Engineer: The starting design is a 73-residue minibinder against a UBP-type domain-containing protein from Galactobacter valiniphilus.

Target: MSDDLSEFIDPSAVPSGTGCKECSAEGGWWFHLRRCTKCGHIGCCDSSPSQHARRHWEETGHRVLTSFEPGEEWYFDWQTGDGFDAGPRLADPQHHPLDQPAPGPASRVPANWQDLLHG

Starting binder: SLERELAREHEAMFRALKEDPSLSRGQRQFRLSKHLEDLAYVVARRARSGAEGEEIYERLTALHRRFIAEFNQ

The two are predicted to dock like this:
């Protein structure tokens, strides 16, 4: 643990929503969701067509995210490119709703969505 | 089958991560989650149909969630 990441983790930051913020505004879809631990931004993962979580990091410098997928408890540091163990418990909700599909939302996911993932 | 092949690959990754004493729990979980996304890409390219691909991915995800839970133990 070489860096102090506490400046990038605000436990009181509430998630921006249950889906990717930018995809929701643009009419797009996401594979998996990531939560910025600094401001609560919910963005789509790097395998998703739009990669909004990466774009959020590039635009803000907010270096840390956590998974917003049910059952996952990992944190990720964009600078090292690797996961790490959690800090304090973050503001609820801890993950997107259990009945929300991945990829989602169902109404916008194309039939060929698997062909559109980044490898 | 493609499903059994990819399930074995995911389990192998899980075991390698679990048994590596240099890794933290967070590194293990992240790397396994990345591996699941890599397998979703493989399913997209190798499944015979979209329906088969979705079925395989759903089953791999269920397996993955069991492995993630084991890292918390």
């Amino acid at each position: 643990m070489s860096d102090d990441l506490s400046e990038f983790i605000d436990p009181s930051a509430v998630p921006s929503g249950t889906g990717c913020k930018e995809c929701s505004a643009e009419g797009g879809w996401w594979f998996h969701l990531r939560r910025c631990t600094k401001c609560g931004h919910i963005g789509c993962c790097d395998s998703s067509p739009s990669q909004h979580a990466r774009r959020h990091w590039e635009e803000t410098g907010h270096r840390v995210l956590t998974s917003f997928e049910p059952g996952e408890e990992w944190y990720f540091d964009w600078q090292t490119g690797d996961g790490f163990d959690a800090g304090p418990r973050l503001a609820d909700p801890q993950h997107h709703p259990l009945d929300q599909p991945a990829p989602g939302p169902a109404s916008r996911v194309p039939a060929n969505w698997q062909d559109l993932l980044h490898g | 089958s493609l499903e059994r092949e990819l399930a074995r690959e995911h389990e192998a990754m899980f075991r390698a991560l679990k048994e590596d004493p240099s890794l933290s729990r967070g590194q293990r979980q992240f790397r396994l989650s990345k591996h699941l996304e890599d397998l979703a890409y493989v399913v997209a390219r190798r499944a015979r149909s979209g329906a088969e691909g979705e079925e395989i991915y759903e089953r791999l995800t269920a397996l993955h969630r069991r492995f993630i839970a084991e890292f918390n133990q």

How does it sit?

Analyst: Every structure and binding outcome here is computed, and none is measured. The binder's helix 2 runs from target D82 and D85, across W74, to H32 and F31. Helix 3 meets target W113, Q114 and E72.

Engineer: The first trial is K34M in helix 2, where the lysine has no steady contact. Is the predicted binding worse?

Analyst: No, better. M34 packs on target W74, probably because a flexible, nonpolar chain suits the indole ring. This design becomes the reference, which subsequent mutations build on.

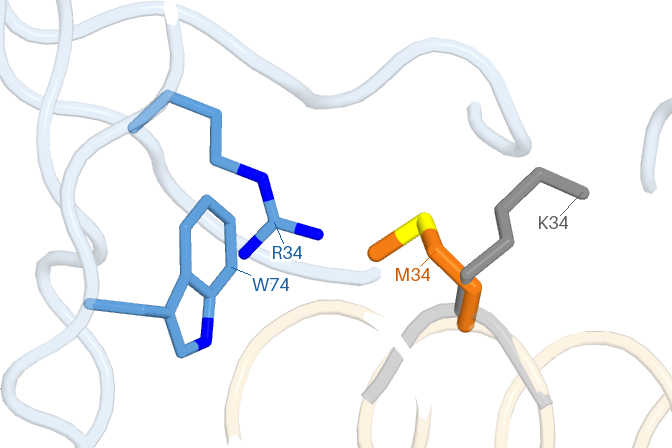
K34M near target R34 and W74, with the old side chain gray, the new one orange and target residues blue. In every panel, a dashed line is a polar contact in that particular model; a bond that most other predictions lack is treated as absent in the text.

Engineer: Binder Y41, in helix 2, rests on target G119. Is Y41F predicted to bind more strongly?

Analyst: No, equivalently. F41 lies against target L117, H118 and G119, so the hydroxyl seems dispensable here. Y41 stays.

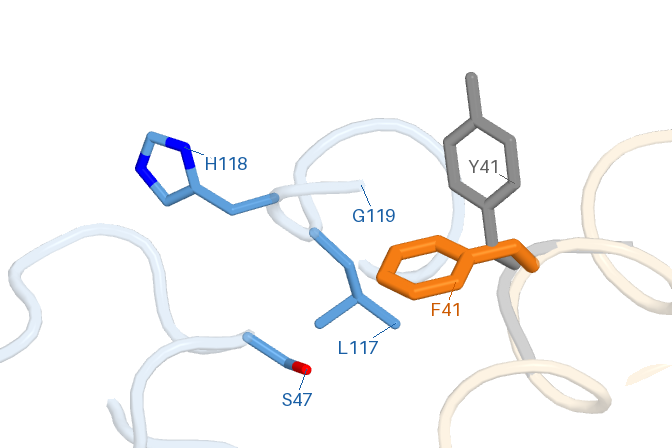
Y41F with target S47, L117, H118 and G119.

Engineer: Binder A40, in helix 2, touches target F31. Does A40I enhance the expected affinity?

Analyst: Yes. I40 reaches target W113 as well as F31, plausibly filling hydrophobic space that alanine leaves empty. Binder Y57 also trades its hydrogen bond to target H32 for one to the A102 backbone. A40I joins the reference.

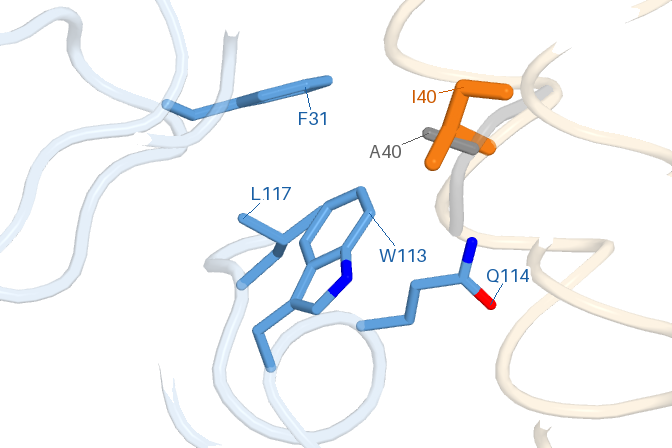
A40I with target F31, W113, Q114 and L117.

Engineer: Now A44V with E54M. Binder A44 packs on target Q114, and E54, in helix 3, hydrogen-bonds to target W113. Is binding tightened or loosened?

Analyst: Greatly loosened, by the look of the prediction. V44 adds target L117 and a backbone hydrogen bond to Q114, while M54 packs on target P103 and W113. Contacts with target D82 disappear. Valine may crowd a close approach, but the mutations' effects cannot be separated. Both are dropped.

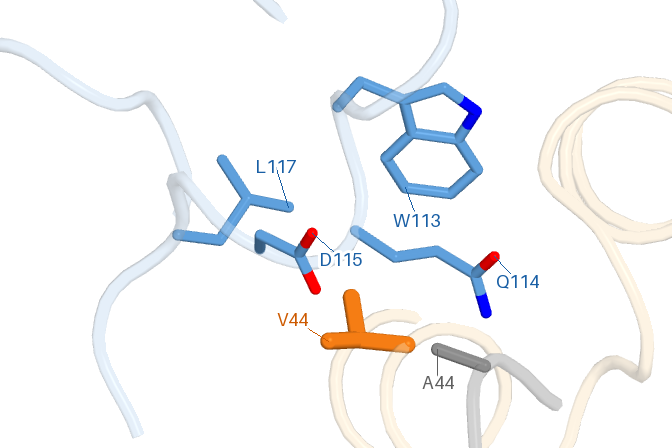
A44V with target W113, Q114, D115 and L117.

Engineer: Take R31P with S33Y, both in helix 2. R31 forms a salt bridge with target D82, and S33 hydrogen-bonds to target E72 and W74. What is the expected outcome?

Analyst: Likely much impaired. P31 has no steady partner. Y33 spreads over target H32, R34, E72 and W74, while binder M34 loses W74. Proline could distort the helix, tyrosine could be too bulky, or both. Neither is kept.

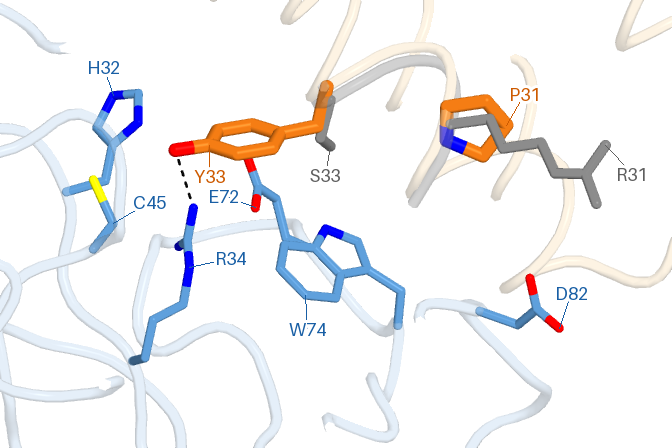
R31P and S33Y with target H32, R34, E72, W74 and D82.

Engineer: Y41F returns, now alongside I40, with the tyrosine touching target H118 and G119. Would it leave predicted binding unaffected?

Analyst: Yes, essentially. F41 retains only target G119, suggesting that these contacts at the chain's end matter little. The tyrosine remains.

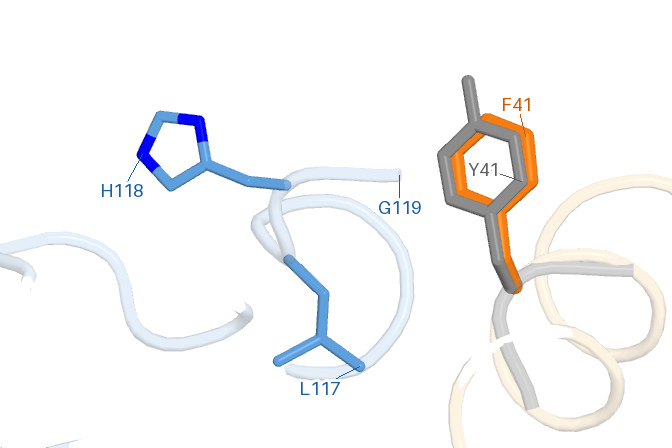
Y41F with target L117, H118 and G119.

Engineer: E54L replaces the glutamate hydrogen-bonded to target W113. Is this a worse binder in the model?

Analyst: No, about the same. L54 packs on target P103 and W113, perhaps offsetting the lost bond. Binder Q27 and R31 release target D82, while S24 bonds to target D85. The reference holds.

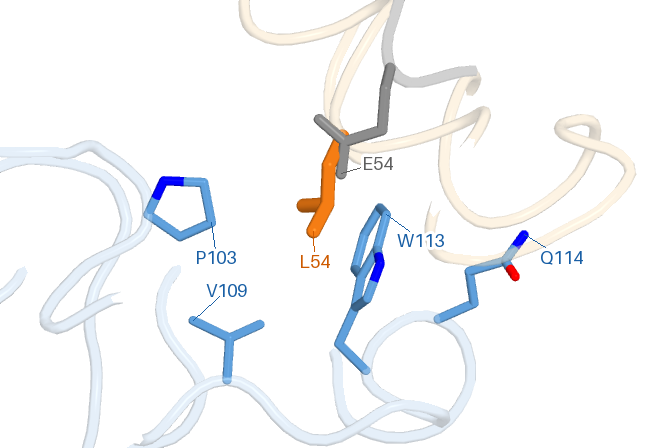
E54L with target P103, V109, W113 and Q114.

Engineer: Binder E37, in helix 2, hydrogen-bonds to target H32 and S47 and forms a salt bridge with target R34. Is E37F a stronger binder by prediction?

Analyst: No, weaker, so it is set aside. F37 packs on target F31 and H32 but cannot replace those polar bonds. Binder M34 and I40 also lose their tryptophan contacts, suggesting that the ring disturbs the fit.

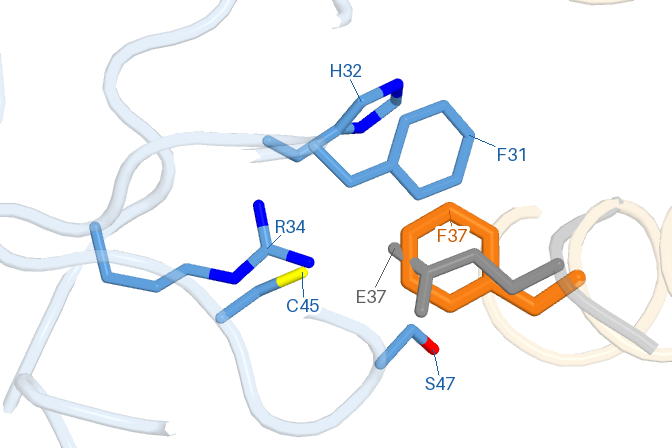
E37F with target F31, H32, R34, C45 and S47.

Engineer: Does E37W, replacing that same polar network's glutamate, enhance computed affinity?

Analyst: No, it is sharply diminished. W37 hydrogen-bonds to target H32 and packs on target R34 and W74, but the salt bridge and S47 bond vanish. Binder M34 and I40 again lose their tryptophan contacts. Large rings seem ill-suited here, and E37 stays.

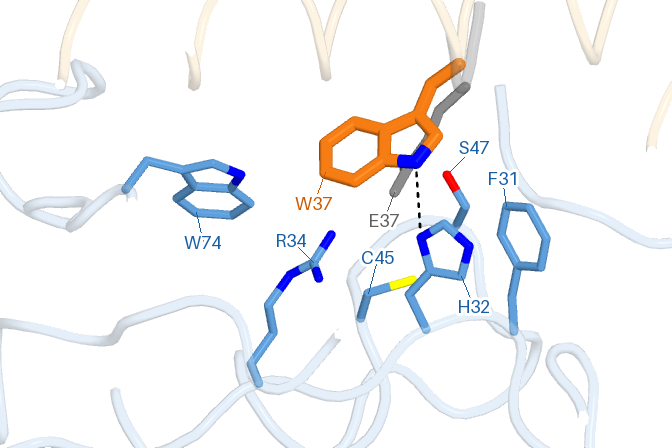
E37W with target F31, H32, R34, C45, S47 and W74.

Engineer: Binder V43, in helix 2, only grazes target Q114. Does V43L tighten or loosen modelled binding?

Analyst: Seemingly neither. Leucine is just as peripheral, which probably explains it. The reference is unchanged.

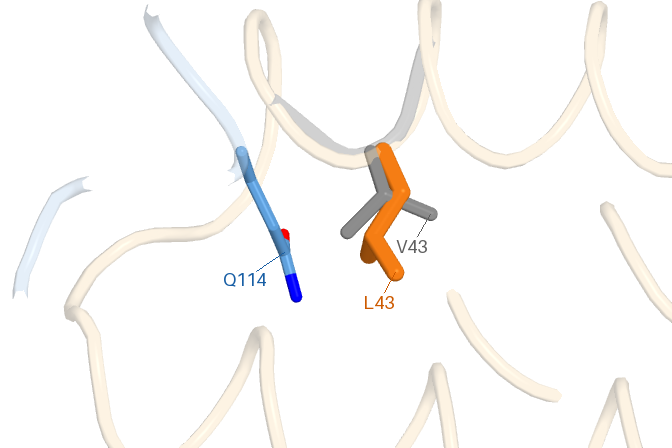
V43L with target Q114.

Engineer: Next, E37Q with E54K. Binder E37 engages target H32, R34 and S47, and E54 engages target W113. What outcome is expected?

Analyst: Likely improved, and both are carried forward. Q37 hydrogen-bonds to target R34 and S47 and packs on C45. K54 lies against target P103 and W113. Binder Y41 gains a hydrogen bond to target S47, and S24 one to D85, while the D82 contacts go. Shedding negative charge may suit this acidic target, but neither mutation can be credited alone.

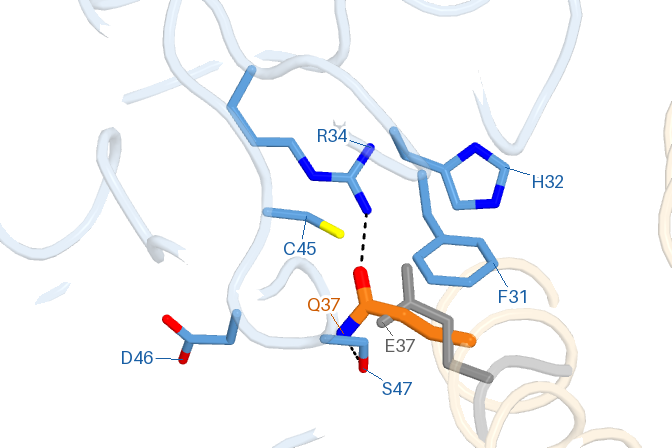
E37Q with target F31, H32, R34, C45, D46 and S47.

Engineer: Consider L36F with I40L, in helix 2. L36 brushes target H32, and I40 now packs on target F31 and L117. Is predicted binding unaffected?

Analyst: No, it drops steeply. F36 packs on target H32 and L40 adds W113, but binder Y57 loses target F31 and Q37 loses C45. The new shapes may displace their neighbors, though the cause is not isolated. Both are discarded.

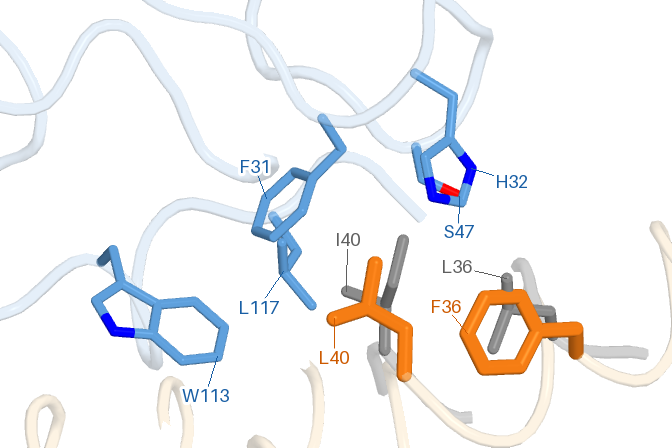
L36F and I40L with target F31, H32, S47, W113 and L117.

Engineer: Binder G50, in helix 3, makes backbone hydrogen bonds with target W113 and Q114. Is the binder predicted to be worse after G50M?

Analyst: Yes, far worse. M50 touches target N112 instead, and binder A44, Q37 and Y41 lose packing on target W113, C45 and S47, respectively. Glycine probably allows a closeness that methionine blocks, so it stays.

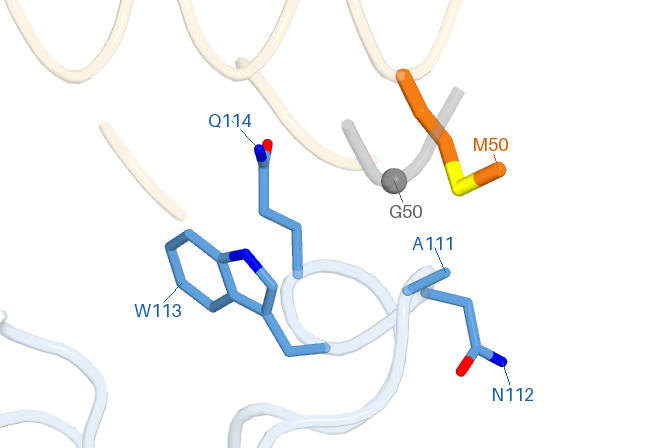
G50M with target A111, N112, W113 and Q114.

Engineer: Binder A47, in the loop before helix 3, has a backbone hydrogen bond to target Q114. Is A47H expected to bind more strongly?

Analyst: No, much more weakly, and A47 remains. H47 finds no lasting contact, and the same packing is lost as with G50M. In both trials the target D82 contacts return without rescuing predicted binding. This turn appears to need small residues.

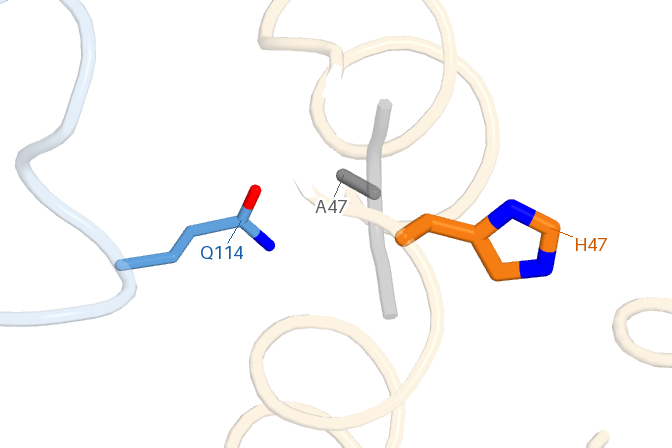
A47H with target Q114.

Engineer: Binder F30, in helix 2, packs on target W74, F76 and G83. Does F30H enhance predicted affinity?

Analyst: No, it is comparable. H30 keeps the same partners, so a flat ring may be enough. The reference keeps F30.

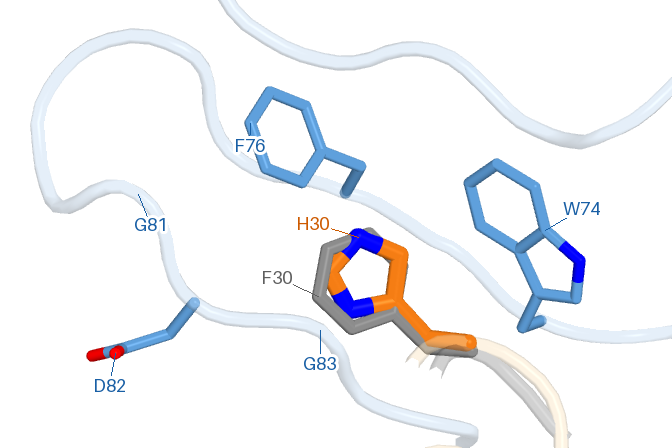
F30H with target W74, F76, G81, D82 and G83.

Engineer: Now M34R with Q37E. Binder M34 packs on target W74, and Q37 hydrogen-bonds to target R34 and S47. Is modelled binding tightened or loosened?

Analyst: Seemingly neither. The new arginine has no steady contact, while E37 restores the salt bridge to target R34 and keeps C45 and S47. A loss and a gain might cancel, or both might be minor. Neither is adopted.

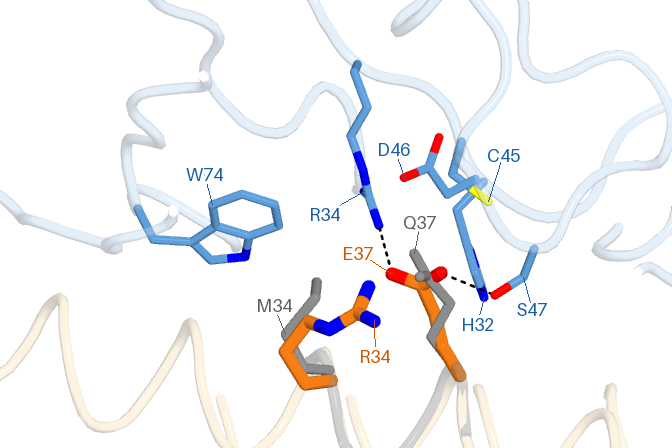
M34R and Q37E with target H32, R34, C45, S47 and W74.

Engineer: Which design is best overall?

Analyst: The one carrying K34M, E37Q, A40I and E54K. It is predicted to bind far better than the start, with a confidently modelled interface.

Final binder: SLERELAREHEAMFRALKEDPSLSRGQRQFRLSMHLQDLIYVVARRARSGAEGKEIYERLTALHRRFIAEFNQ

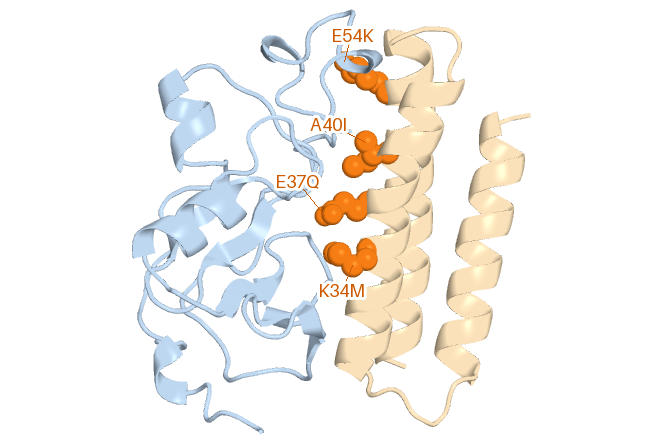
The final complex, with the target pale blue, the binder pale orange and side chains that differ from the start as orange spheres.

Engineer: What does this target want from a binder?

Analyst: The predictions favor nonpolar packing on either side of a polar center. Around target W74, they favor methionine at binder position 34 and a ring at 30, with S33 supplying hydrogen bonds. Against target F31, they favor isoleucine over alanine at 40, with binder Y57 alongside. Between these patches, position 37 suits glutamine or glutamate facing target R34 and S47.

Beside target W113 and Q114, the best design keeps A44, A47 and G50 small and their backbones close. Position 54 accepts several long side chains, and 41 and 43 tolerate the conservative swaps tried. Contacts with target D82 appear expendable.

The predictions argue against large rings at 37 and bulk at 47 or 50. They also disfavor the pairs A44V with E54M, R31P with S33Y, and L36F with I40L, where new contacts come at the expense of existing ones.